Student: The target is a bacterial DUF86 domain-containing protein: MVPLGIDREKIALQLERLEEYLKELEDIKERFKKGEEDKALLPAVERLLQITTEECLNIGSHLIAGLGLKRADTYKEVFVRLKDAGIISGKLGTVMEEFASFRNRLVHLYYEVSRKEIISKLEETGFLREFAQQILAYLEKNQT

The starting nanobody, numbered sequentially along its chain, is: EVQLVESGGGLVQAGGSLRLSCVASGITSGLLLLAWYRQPPGNERDWVATIVRGLTTYADSVKGRFTVSRDNAKNTLYLQMNSLEPEDTATYYCWDFVRDIWGQGTLVTVSS

Modelled complex:
Amino acid sequence: MVPLGIDREKIALQLERLEEYLKELEDIKERFKKGEEDKALLPAVERLLQITTEECLNIGSHLIAGLGLKRADTYKEVFVRLKDAGIISGKLGTVMEEFASFRNRLVHLYYEVSRKEIISKLEETGFLREFAQQILAYLEKNQT
Amino acid sequence: EVQLVESGGGLVQAGGSLRLSCVASGITSGLLLLAWYRQPPGNERDWVATIVRGLTTYADSVKGRFTVSRDNAKNTLYLQMNSLEPEDTATYYCWDFVRDIWGQGTLVTVSS
């Protein structure tokens, strides 16, 4: 049974939105692999990395509040709480903490984030899809 | 307000394939997260697979053998089952996560 503190419609909408962003990220990643790198694409990559990570944070915060887990005071702590509760694996939790840190740099220290760092992070976005998959698996396991 | 009806179950020999369908009728807007479960004879209902748009996840016991998909134009959820084994014998149910609504089920029997 899904815990009563989790809004079923809201979490389903959050997961649908995350999938939309993941598809956009995967499409743009394929363009980079084909050598279609273009300076006009980098702002789109930056934005997609930011909003996709933020949606993962929104899902994580929703679960923390709905399950009554210990409050997260930072974005990295959102994923620490999920990892400690067994909602996501330890390895994935560590990678997601790095995405949270990267997102903070994009928002607060934008001019210090190099083009090379952005492209490197784009190569790691498969872990964002794994996050979505582990969240779905958690919701299903706690239904039966 | 939404009704789910499974079909496509039947008797199949081990190693065979079967495709299940789940048709949603009524007010079908908001079918965001759909899943397949199965209940083996005398056992509890077990999760099989889930789909949200193109995002799919599977129970370990069916990975690589089962594929979940959906056709939004037909309001239909599918489960393609390949390399069937006797332990796949169960009543298969589709489920709407948002409304917490189950279908009536369709029986799959896999003989050795």

Tutor: Every structure and binding outcome here comes from computation rather than experiment.

Student: The first candidate is F97R in the binder's CDR3. The phenylalanine touches target V2, R8 and I11, with a backbone hydrogen bond to R8. What happens?

Tutor: It is predicted to bind more tightly and becomes the parent. Arginine keeps that bond, hydrogen-bonds to target L139's backbone and forms a salt bridge with target E140. These gains probably outweigh sitting near the positive R8.

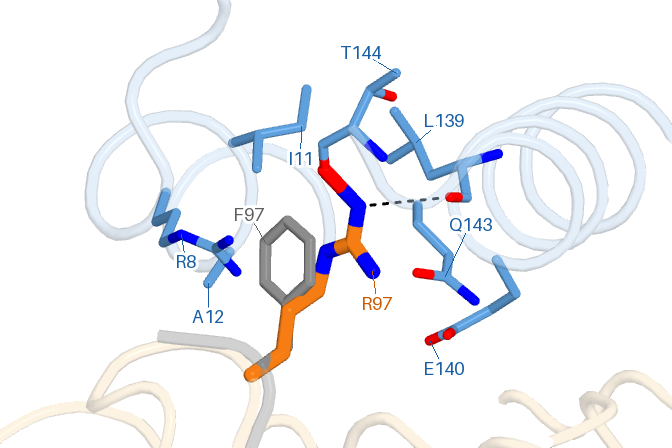
F97R near target R8, L139 and E140, with the old side chain gray, the new one orange and target residues blue. Throughout, dashed lines are the polar contacts of just the one model drawn; a bond that most other predictions lack is treated as absent in the text.

Student: What about L31W in CDR1, where leucine has no steady target contact?

Tutor: Predicted binding is far weaker, so L31 stays. The candidate cannot be placed reliably on the target, leaving the cause unclear.

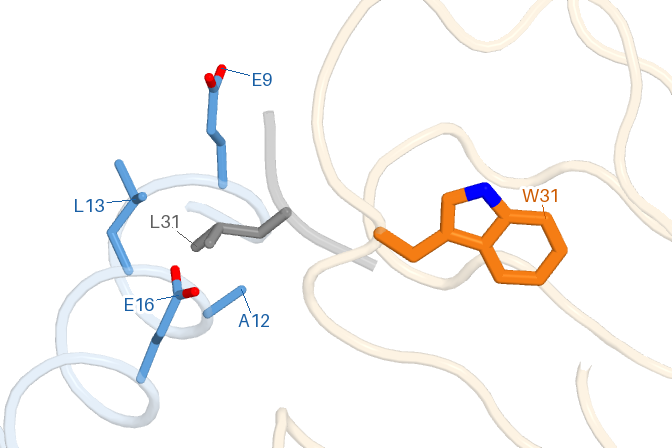
L31W near target E9, A12, L13 and E16.

Student: And V98D in CDR3? The valine rests against target E9.

Tutor: We keep valine, as this candidate is predicted to bind far more weakly. Its pose is uncertain, but aspartate beside glutamate plausibly brings charge repulsion.

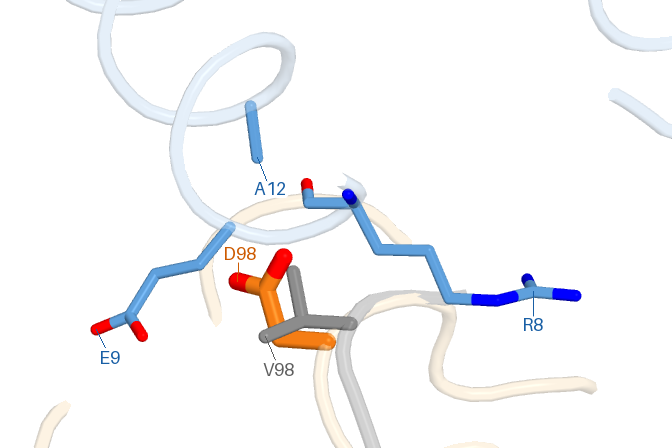
V98D laid onto the parent's pose, near target R8, E9 and A12.

Student: R53Q changes a CDR2 arginine that touches target E16 and E19, forming a salt bridge with E16. How does it fare?

Tutor: It is predicted to bind far more weakly, and R53 remains. No dependable pose emerges, though neutral glutamine would give up the attraction to this acidic patch.

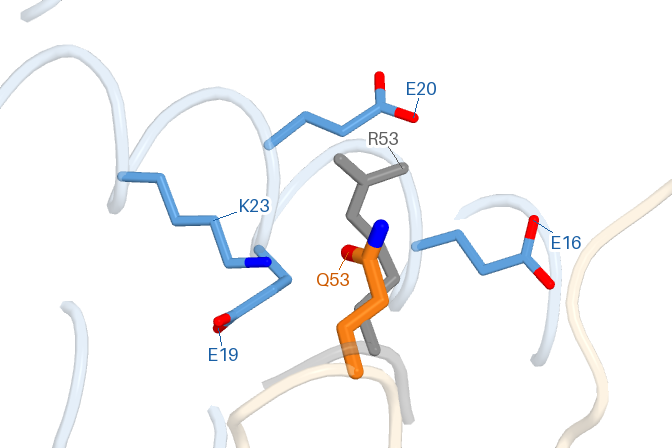
R53Q near target E16, E19, E20 and K23.

Student: Suppose L31I comes with T50Y. Binder L31 lacks steady contacts, while T50 in CDR2 touches target L136 and hydrogen-bonds to target E140.

Tutor: The pair is predicted to bind far more weakly, so neither is kept. Tyrosine might crowd the threonine's site, but with two changes and no trustworthy pose, neither can take the blame.

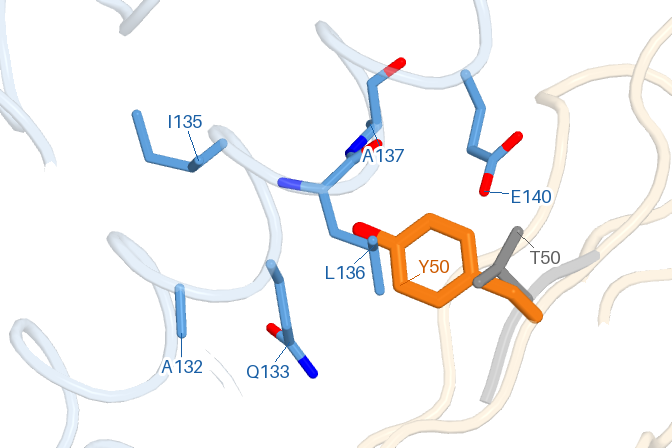
T50Y laid onto the parent's pose, near target L136, A137 and E140.

Student: How about G30R with L32I? Neither CDR1 residue steadily touches the target in this parent.

Tutor: This candidate is predicted to bind far more tightly, and both changes carry forward. R30 forms a salt bridge with target E16, and I32 settles against target A12, L13 and E16. Binder R53 shifts its salt bridge from E16 to target E19. Broader charge pairing and added packing may both help, but their shares cannot be separated.

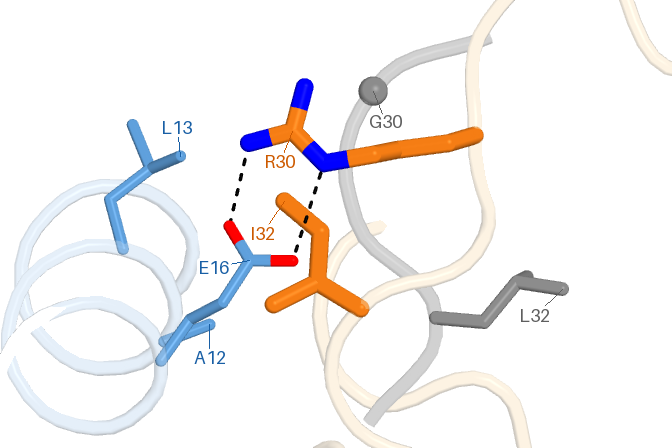
G30R and L32I near target A12, L13 and E16.

Student: In CDR2, L55 lies against target E19, A132, Q133 and L136. What does L55F do?

Tutor: Far weaker binding is predicted, so leucine stays. The ring reaches target L18, L22 and R129, but binder L33 loses target L136, and binder R53 loses its salt bridge. The extra bulk seems to unsettle neighboring contacts.

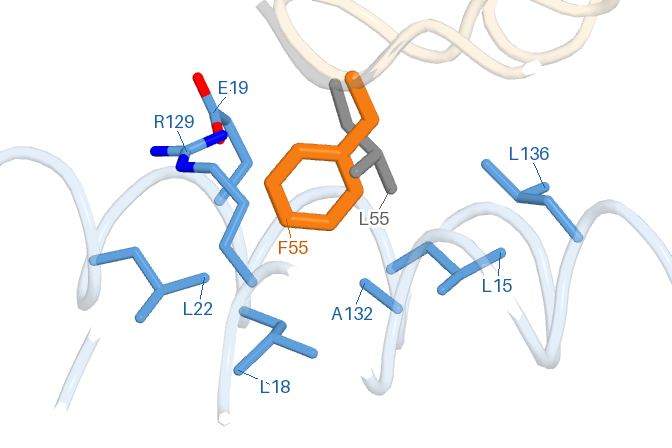
L55F near target L18, E19, L22, R129 and L136.

Student: And T57S, where the CDR2 threonine touches target L136?

Tutor: Predicted binding is about the same, and the parent stands. Serine keeps that contact and hydrogen-bonds to target Q133's backbone, while binder L33 and V52 lose touch with L136. The gain and losses may cancel.

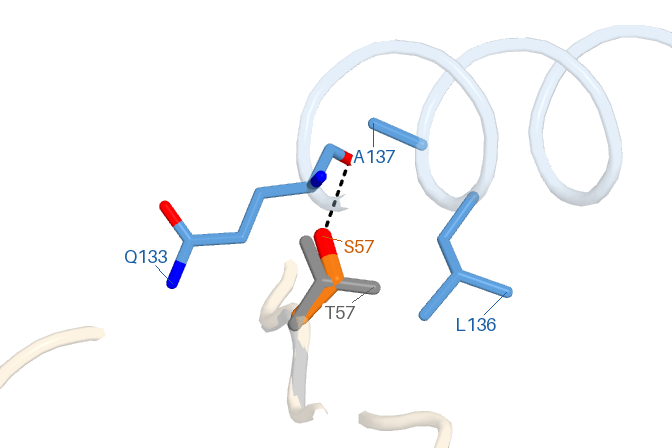
T57S near target Q133, L136 and A137.

Student: D100 in CDR3 sits against target R8. What follows from D100N?

Tutor: The prediction hardly moves, so D100 stays. Asparagine still touches R8, and binder T57 gains contact with target Q133. The negative charge appears dispensable in this parent.

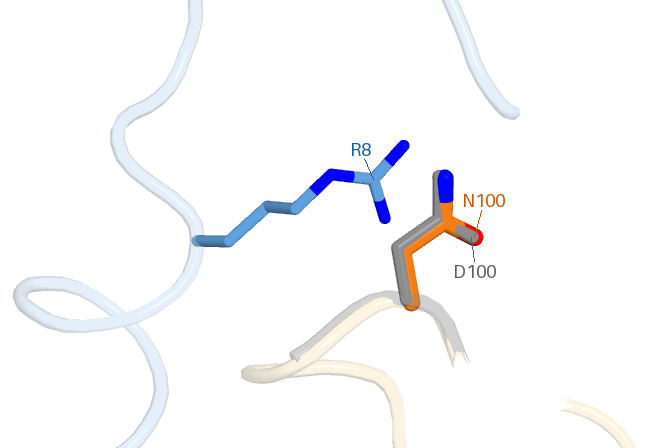
D100N beside target R8.

Student: What if the valine against target E9 changes by V98A?

Tutor: That candidate is predicted to bind more weakly and is set aside. Alanine only grazes target R8, E9 and A12, while binder R97 trades its hydrogen bond with R8 for one to target T144's backbone. Valine probably supplies useful bulk without a negative charge.

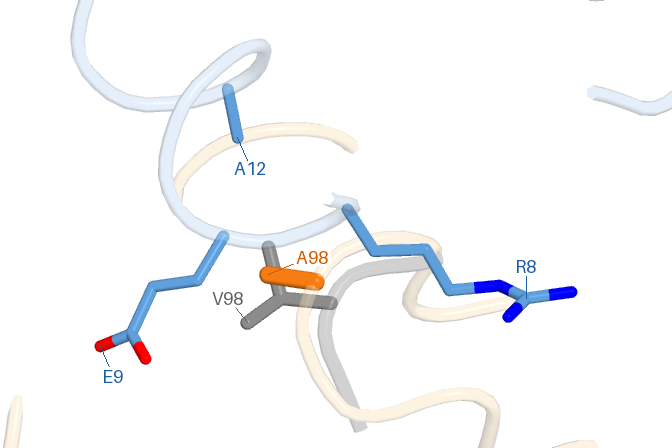
V98A near target R8, E9 and A12.

Student: L33A changes a CDR1 leucine touching target A12 and L136. What is the result?

Tutor: It is predicted to bind more tightly, making it the new parent. Alanine just brushes A12, while binder L55 gains contact with target L15. Removing bulk may let CDR2 seat better, though the contacts explain this only partly.

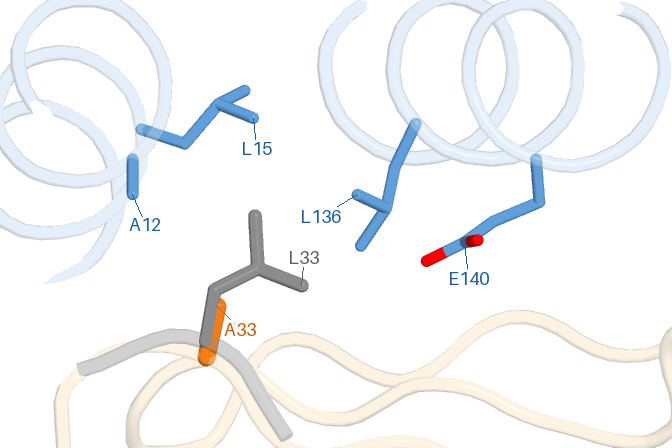
L33A near target A12, L15 and L136.

Student: Binder I32 lies against target A12, L13 and E16. How does I32F do?

Tutor: It is predicted to bind far more weakly and is dropped. Phenylalanine holds no steady target contact, suggesting that the ring fits this helix surface poorly.

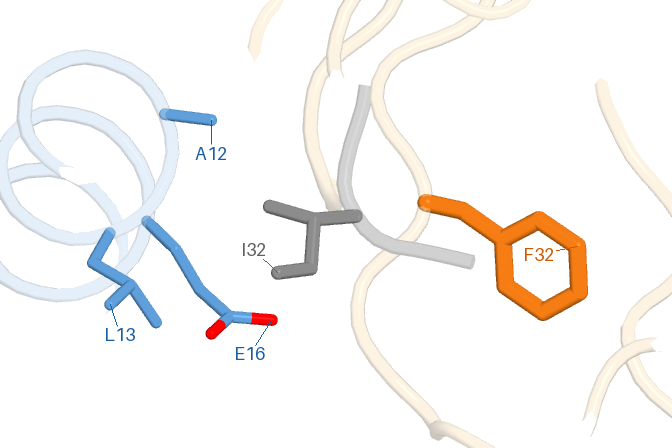
I32F near target A12, L13 and E16.

Student: And I32Y, replacing the same isoleucine with those same contacts?

Tutor: Again the prediction is far weaker binding, so I32 remains. Tyrosine touches only target L13. Together, the two aromatic candidates suggest that a compact aliphatic side chain suits this spot.

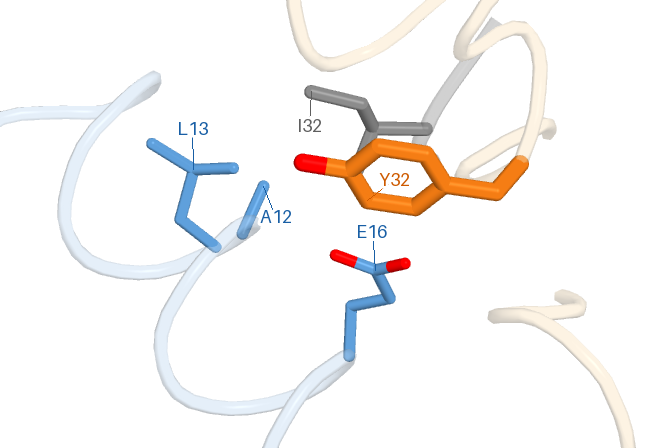
I32Y near target A12, L13 and E16.

Student: Consider R53K with T57A. The arginine touches target E16, E19 and E20, with a salt bridge to E19, and the threonine touches target Q133 and L136.

Tutor: The candidate is predicted to bind about as tightly as the parent, which we keep. Lysine touches the same glutamates and pairs with E20, while alanine retains only L136. Binder L55 gains a backbone hydrogen bond to E19, and binder T56 loses one to Q133. Set beside R53Q, this suggests that positive charge is what matters at 53, although the two changes could offset each other.

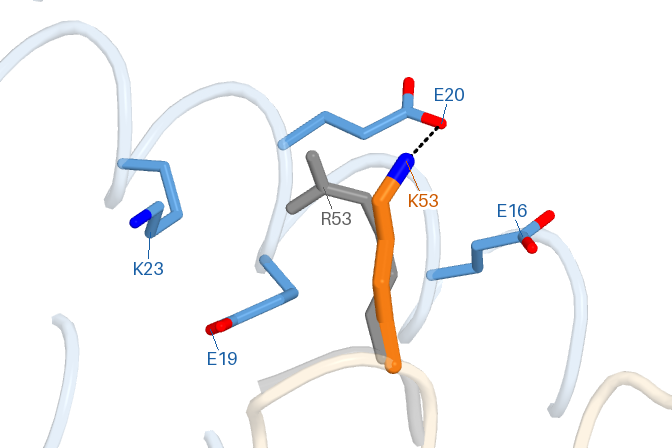
R53K near target E16, E19 and E20.

Student: Binder R97 now has a salt bridge with target E140. What does reverting it with R97F do?

Tutor: The reversion is predicted to bind more weakly, so arginine stays. Phenylalanine touches target R8, I11 and L139 and makes a backbone hydrogen bond to R8, while binder R53 adds a salt bridge with target E20. These apparently cannot replace the pairing with E140.

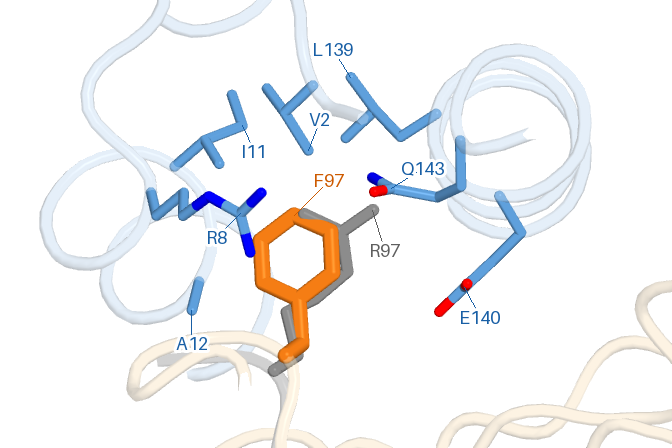
R97F near target R8, I11, L139 and E140.

Student: What about T57S in this parent, where threonine touches target Q133 and L136?

Tutor: Predicted binding is essentially unchanged, and T57 stays. Serine again touches L136 and hydrogen-bonds to Q133's backbone, so threonine's methyl group seems to matter little.

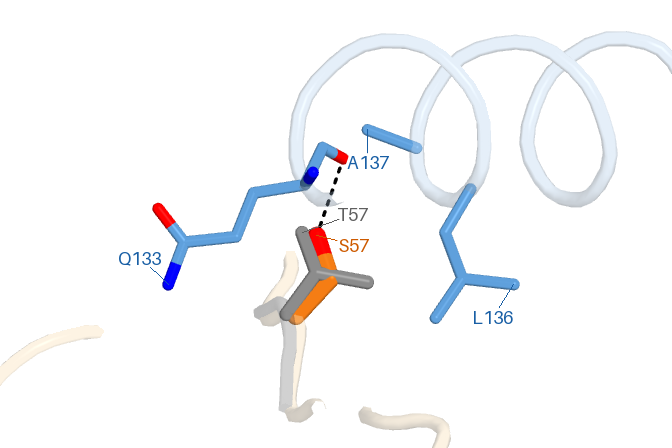
T57S beside target Q133, L136 and A137.

Student: Which design comes out best overall?

Tutor: The one carrying G30R, L32I, L33A and F97R. It has a confidently modelled interface and is predicted to bind far more tightly than the starting nanobody. Its sequence is: EVQLVESGGGLVQAGGSLRLSCVASGITSRLIALAWYRQPPGNERDWVATIVRGLTTYADSVKGRFTVSRDNAKNTLYLQMNSLEPEDTATYYCWDRVRDIWGQGTLVTVSS

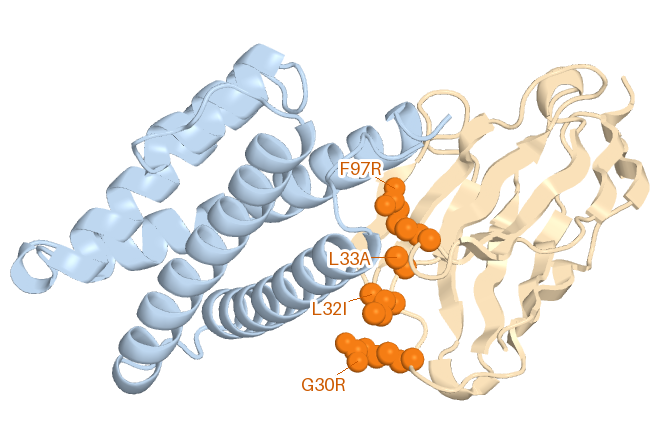
The whole complex, with the target pale blue, the binder pale orange and the side chains changed by G30R, L32I, L33A and F97R as orange spheres.

Student: So what does this target want from a binder?

Tutor: The predictions favor positive side chains facing its helical glutamates: binder R30 at target E16, arginine or perhaps lysine at binder position 53 by target E19 and E20, and binder R97 at target E140. Binder Y37 and T50 also hydrogen-bond to E140, and binder W47 and V52 add packing, though no candidate changes any of these four alone.

Around those charges, the predictions favor medium aliphatic side chains: I32 against target A12 and L13, L55 against target L15 and L136, and V98 against target E9. Alanine is preferred to leucine at binder position 33, while 57 tolerates serine and 100 tolerates asparagine. They argue against aromatic rings at 31, 32, 55 and possibly 50, against losing the positive charge at 53 or 97, and against a smaller or acidic side chain at 98.